Side-chain swaps in a nanobody against a Chryseobacterium lipoyl-binding domain

The binder covered a patch of a lipoyl-binding domain-containing protein from Chryseobacterium, made up of a strand with alternating hydrophobic and acidic side chains, the loop following it, and a neighbouring short helical segment. All structures and outcomes described here were computed, and none was measured experimentally.

Target sequence: MKIEEIRIPSMMGENVKVKKWYVKNNEMVKKNSLLVEIESGDFDMEINSNYSGKLKILLQEDSYGKTNDVLCTITY

Starting nanobody (VHH) sequence: QVQLQESGGGLVQAGGSLRLSCAASGNTSIISAMGWYRQAPGKEREFVAGIRRTKTLYADSVKGRFTISRDNAKNTVYLQMNSLKPEDTAVYYCAAVSYFGAPEYWGQGTQVTVSS

This is the structural model for those sequences.
């Protein structure tokens, strides 16, 4: 069993909003599933899963994070 | 796999300008965003500027002086650096983020030295 942490990329900076989760906590996701959209000012980024497994959301929709904060984990 | 190659670094006097280029090659279809970071001696690497599609993001320390742009046909990003200051002296790294968020891809860096 392995846990992959999906973190806010450093390119997004230090004031990053979780705009939209496209999946639910504890959902089984597949590789290439669209997971989340994050934004910093007018700059946005969508992040997909690179693994199939169980999703755990750590940063909720409409909350704020910064570079390297864990958005979610995939257990696979 | 994605490879990034920076160019355009050098020595410039304070108040001057420099334009950096970063060409991406390999599996470029997975690239979601590209940008620039810099690392001065004895400091941690810091974000400078990023671009995704037509949207841009800048560190506060460079807003109004630096401009990031992208040539989508060439998979190349540019950093136009104007009104350079000695504190801009650093190794500048190109970076790319895939649609998976990780791993981030990095170039080898290009030295920018701003003399007073």

Residues are numbered sequentially along each chain, without an antibody numbering scheme. In the starting model, the binder's CDR2 lay against target F43 to E46 through R52 and L57. In CDR3, V97 packed against target P9, M11 and M45, Y99 made a backbone hydrogen bond with target N48, and F100 covered target N48 to N50. Binder E104 and the framework residue Y37 both hydrogen-bonded to target S10. Each trial made one swap in the running best, initially the starting design, and was compared with it.

In the first trial, the predicted binding outcome for V97N was a loss. The CDR3 valine had packed against target P9, M11 and M45, whereas asparagine kept only P9. A polar amide was probably a poor match for this hydrophobic cluster, and the starting design remained the running best.

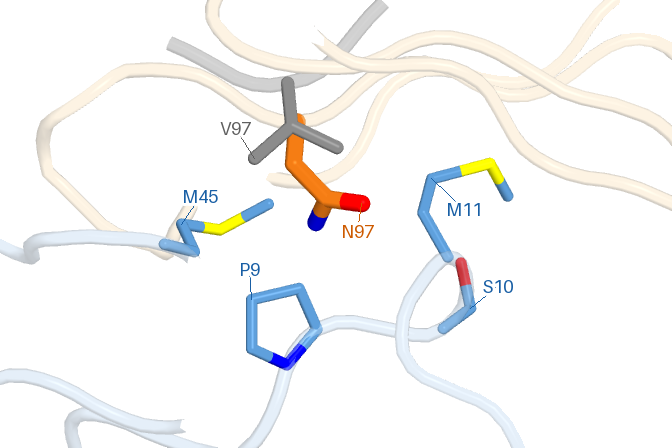
V97N beside target P9, M11 and M45, with the old side chain in gray, the new one in orange and target residues in blue. Dashes in these pictures mark polar contacts in a single prediction; the discussion ignores those that don't recur across predictions.

The S32Y variant's predicted engagement with the target faded. The CDR1 serine had only grazed target M45 and E46, while tyrosine packed against M45 and hydrogen-bonded to the E46 backbone. However, binder R52 lost its M45 contact and its salt bridge to E46, suggesting that the bulky ring gained its contacts at a neighbour's expense. Serine was retained.

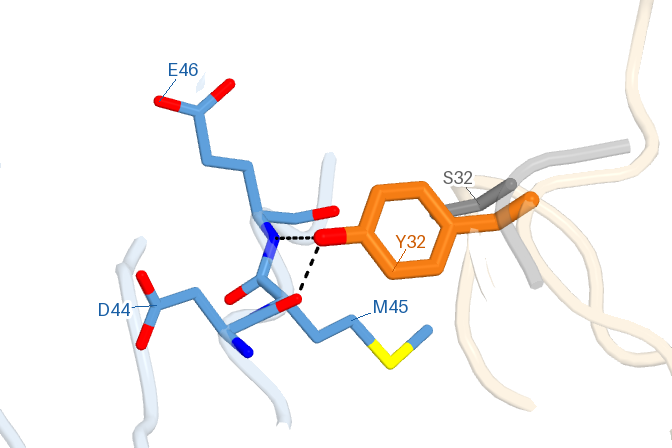
S32Y with target D44, M45 and E46.

When I51G was introduced, the modelled complex was weaker. Both residues made only marginal contact with target F43, but elsewhere in CDR2, R52 lost its packing against target M45 and K55 picked up target D44. Glycine may have loosened the structure that positioned R52, and the swap was discarded.

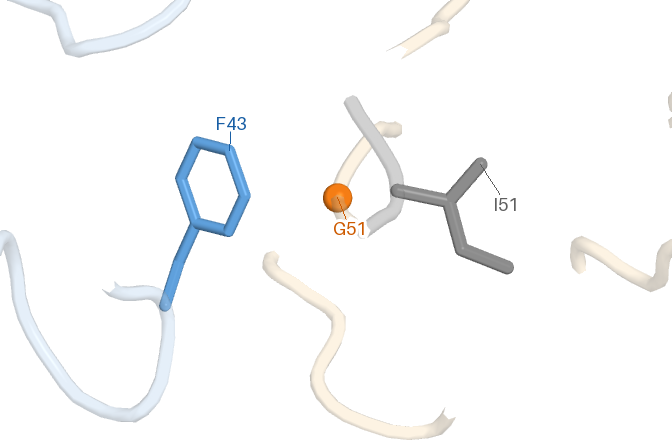
I51G near target F43.

Following R52V, the binder was predicted to hold the target less tightly. The CDR2 arginine had packed along target F43, D44 and M45, hydrogen-bonded to the D44 backbone and formed salt bridges with D44 and E46. Valine, short and uncharged, preserved only the F43 contact, which probably explained the loss. Arginine stayed.

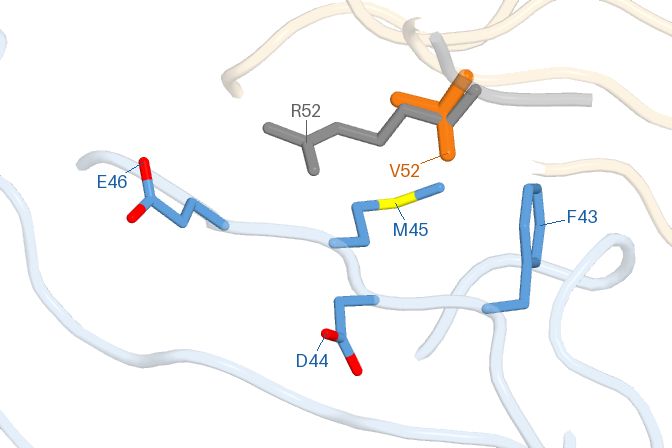
R52V with target F43 to E46.

For S32Q, the computed outcome was a gain. Where serine had hardly reached the strand, glutamine packed against target M45 and hydrogen-bonded to the E46 backbone. Tyrosine had done the same, but this time R52 kept its contacts, presumably because the slimmer, flexible side chain left it room. The S32Q variant became the running best.

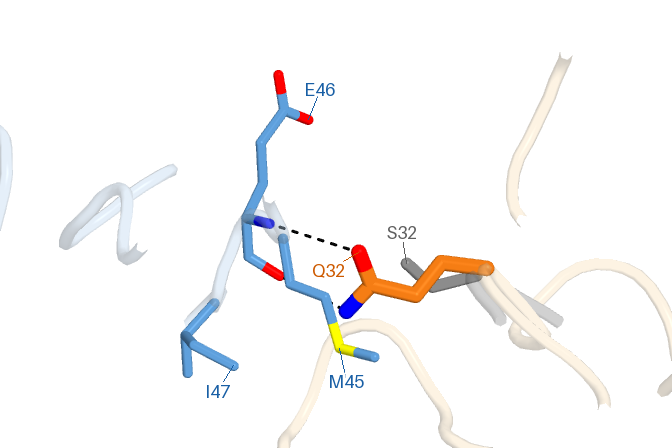
S32Q with target M45, E46 and I47.

The F100W variant's modelled engagement remained about steady. Tryptophan kept the contacts that the CDR3 phenylalanine had made with target N48 and N50, gave up S49 and added a hydrogen bond to target N32. These changes appeared to offset one another, and the running best was unchanged.

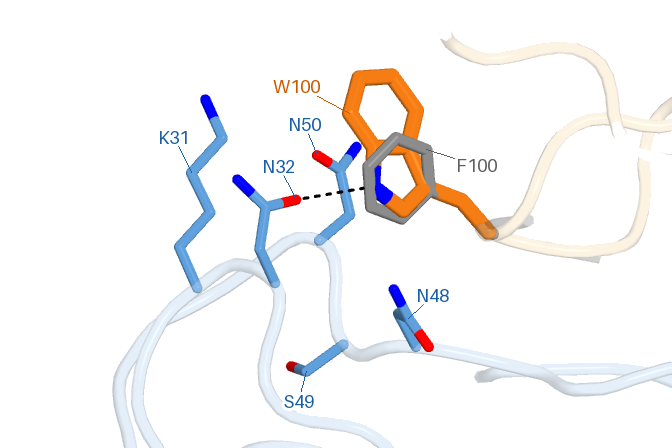
F100W with target N32, N48, S49 and N50.

With R52K introduced, the complex was predicted to be weaker. Lysine still touched target F43 and hydrogen-bonded to the D44 backbone, but both salt bridges and the packing against D44 and M45 disappeared. Positive charge alone was apparently insufficient without the reach and broad guanidinium group of arginine, so the swap was dropped.

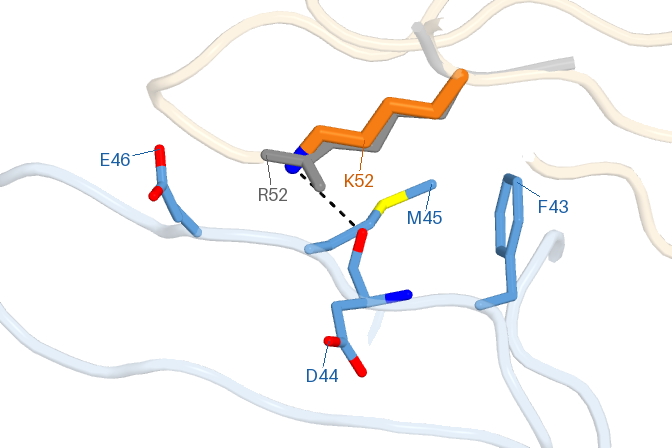
R52K with target F43 to E46.

Following Q32L, the binder was expected to bind much less tightly. Leucine maintained the packing against target M45 but could not hydrogen-bond to the E46 backbone, and a new contact between binder Y99 and target N48 did not compensate. A nonpolar group beside an exposed backbone and an acidic side chain may have added to the cost of the missing bond. Glutamine was kept.

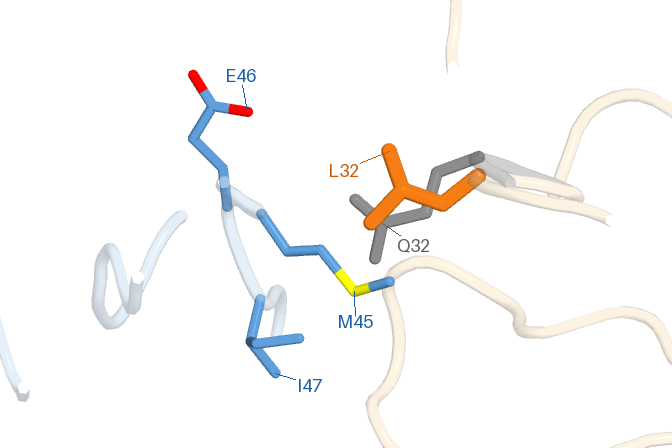
Q32L with target M45, E46 and I47.

Relative to the running best, the predicted outcome for R52A was a loss. Like valine, alanine retained only the contact with target F43, leaving the salt bridges and the backbone hydrogen bond unmade. Binder K55 gained a contact with target D42, but this seemed a poor substitute, and the swap was not carried forward.

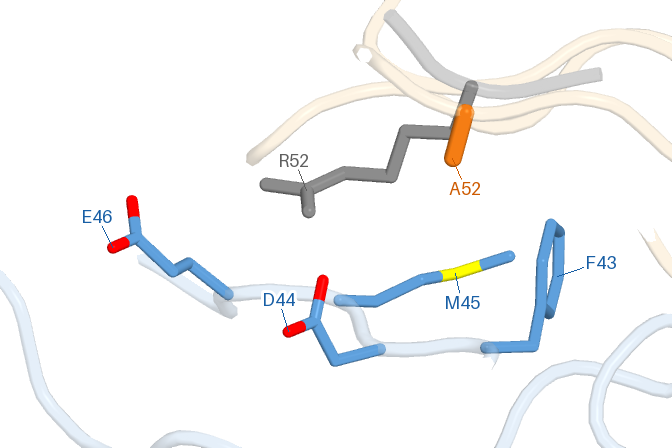
R52A with target F43 to E46.

The K55T variant's computed engagement stayed much the same. This CDR2 lysine had only brushed target D42 and F43, and threonine packed against F43. The lysine's charge therefore seemed to contribute little despite the nearby aspartate. With no clear advantage to threonine, K55 remained.

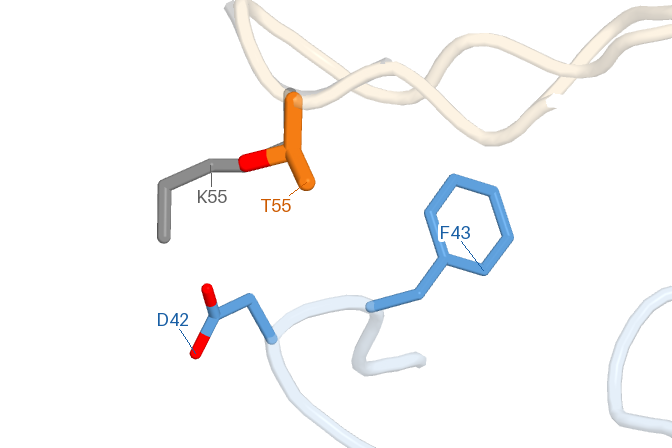
K55T beside target D42 and F43.

When R52W was introduced, the modelled complex was far weaker. Tryptophan packed against the same target residues as arginine, F43, D44 and M45, but formed neither the salt bridges nor the backbone hydrogen bond. Covering acidic groups with a large ring while leaving their charges unpaired could explain why it fared worse than the smaller replacements. It was rejected.

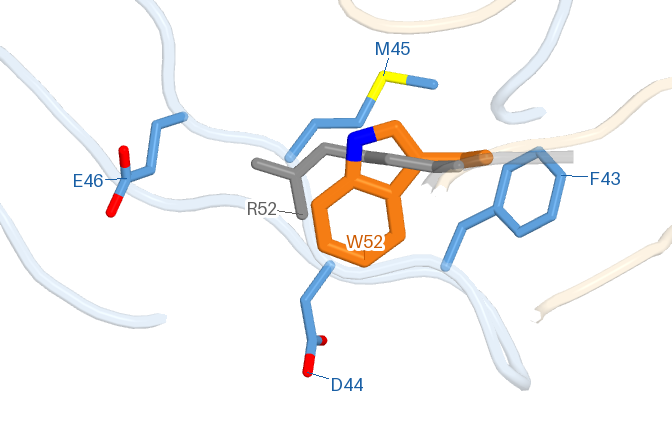
R52W with target F43 to E46.

After F100I, the binder was predicted to bind much more tightly. Isoleucine itself touched only target N50, giving up the contacts of phenylalanine with N48 and S49, but the surrounding CDR3 engaged more closely. Binder G101 formed a backbone-to-backbone hydrogen bond with target N48, Y99 packed against N48, and A102 packed against target P9. The smaller, branched side chain may have let the loop settle in a way that neither aromatic residue allowed. This variant, carrying S32Q+F100I, became the running best.

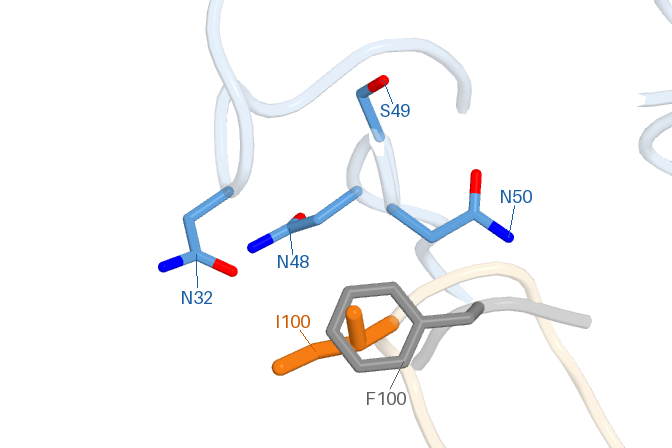
F100I with target N32, N48, S49 and N50.

The modelled binding outcome for L57R was a gain. Arginine preserved the packing of the CDR2 leucine against target F43 and added a hydrogen bond to the backbone of target M11. Its long aliphatic stem and polar tip seemed well suited to spanning the strand and the helical segment. L57R joined the running best.

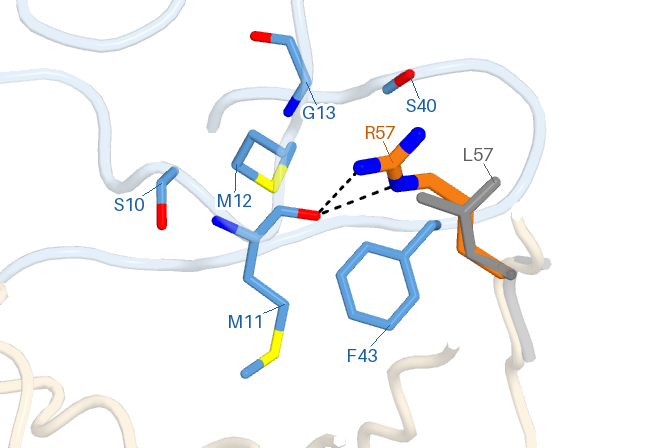
L57R with target M11, M12 and F43.

The G35R variant's predicted engagement fell sharply. Glycine, at the end of CDR1, had scarcely touched target M11, whereas arginine packed against M11 and F43 and hydrogen-bonded to the M11 backbone. Binder Q32, I100 and E104 also gained contacts. However, the Y37 hydrogen bond to target S10, the packing of framework F47 against M11 and the R52 salt bridge to E46 were all lost. The added bulk probably displaced the target from its seat, and glycine was retained.

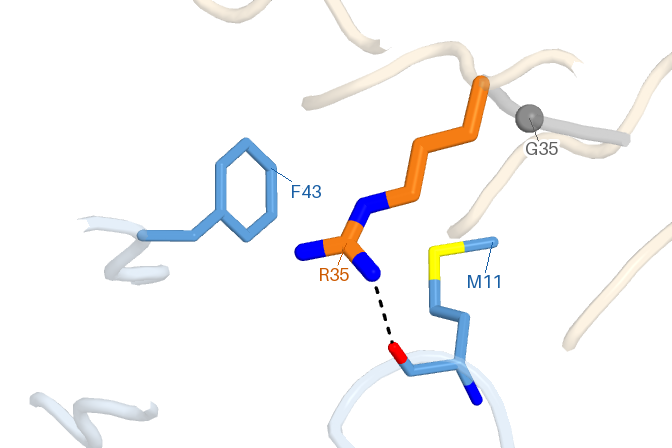
G35R beside target M11 and F43.

With G50D in place, the computed complex was much weaker. Like the CDR2 glycine, aspartate made only slight contact with target M11 and F43. Binder E104 gained a hydrogen bond to the M11 backbone, but Y37, F47 and R52 lost the same interactions as with G35R. A carboxylate in a confined space beside hydrophobic residues was a plausible cause, and the swap was set aside.

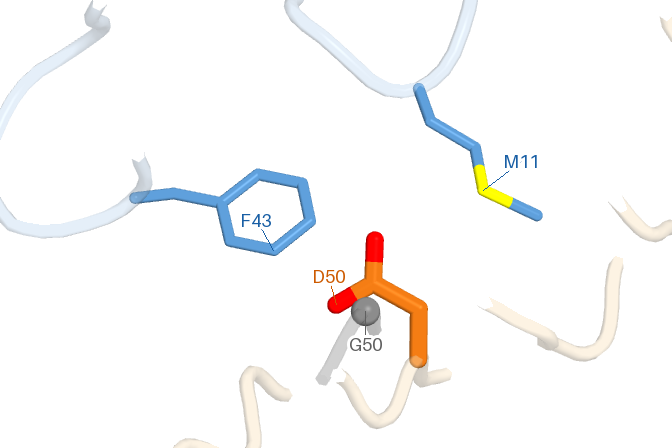
G50D near target M11 and F43.

Following A102E, the binder was expected to hold the target far less tightly. The CDR3 alanine had packed against target P9 and I47. Glutamate kept P9 and hydrogen-bonded to the side chain and backbone of target S10, and binder R57 gained target M12. Against this, the I47 contact vanished, along with the G101 backbone bond to N48 and the packing of Y37 against M11 and V97 against P9. The longer, charged residue probably unseated the loop, so alanine stayed.

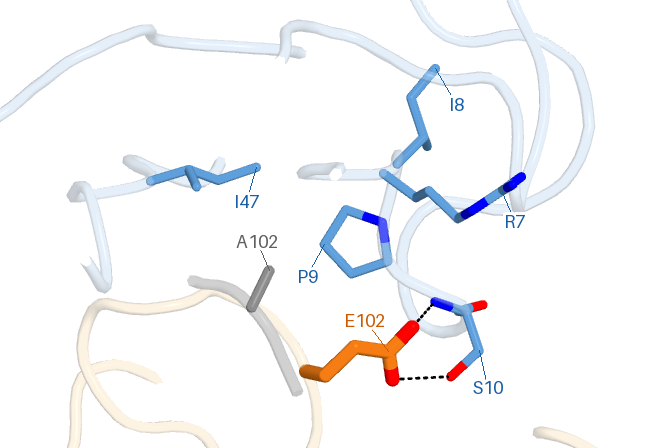
A102E with target P9, S10 and I47.

For A102W, the predicted outcome against the running best was a loss. Tryptophan packed along target R7 to S10 and hydrogen-bonded to the R7 backbone, and binder R57 again reached target M12. Yet the I47 contact and the G101 bond to N48 were lost, as were the E104 contacts with target P9 and the S10 backbone. Both larger residues thus seemed to disturb a fit that alanine permitted, and this swap was also discarded.

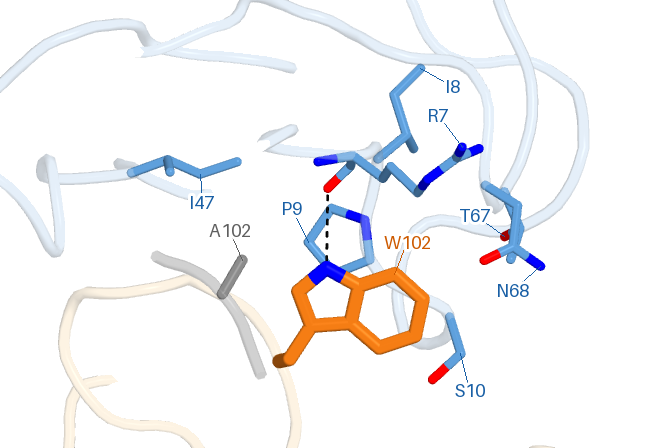
A102W with target R7 to S10 and I47.

The best design overall carried S32Q+L57R+F100I. It was predicted to bind much more tightly than the starting design, and its interface was modelled with confidence.

Final sequence: QVQLQESGGGLVQAGGSLRLSCAASGNTSIIQAMGWYRQAPGKEREFVAGIRRTKTRYADSVKGRFTISRDNAKNTVYLQMNSLKPEDTAVYYCAAVSYIGAPEYWGQGTQVTVSS

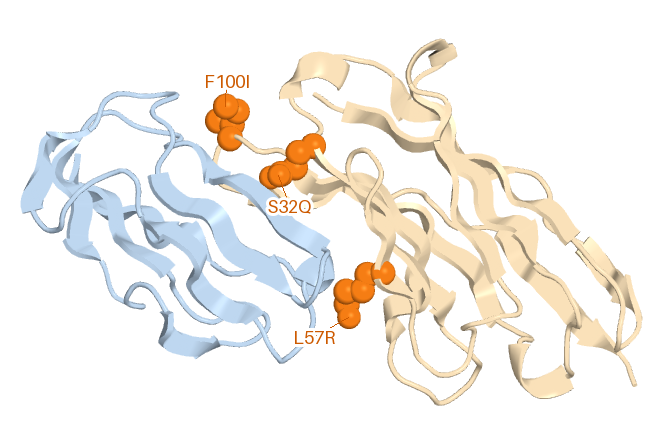
The final complex, with the target in pale blue, the binder in pale orange and the side chains that differ from the start as orange spheres.

Against this target, the predictions favored a binder that paired the acidic residues and exposed backbone of the strand while keeping hydrophobic contact with target P9, M11, F43 and M45. Binder position 52 called for arginine, which bridged target D44 and E46 as none of its replacements did. Long, flexible hydrogen-bonding side chains were preferred at 32 (glutamine, to the E46 backbone) and 57 (arginine, to the M11 backbone). In CDR3, the models favored hydrophobic valine at 97, compact isoleucine at 100 and small alanine at 102, with the Y99 and G101 backbones bonded to target N48. Binder Y37, F47 and E104 held the helical segment, while position 55 tolerated either lysine or threonine.

The predictions argued against bulk or charge at glycines 35 and 50, larger residues at 102, glycine at 51, a polar amide at 97, and leucine or tyrosine at 32. New contacts made by a swapped side chain generally failed to improve predicted binding when they came at the expense of existing hydrogen bonds and salt bridges nearby.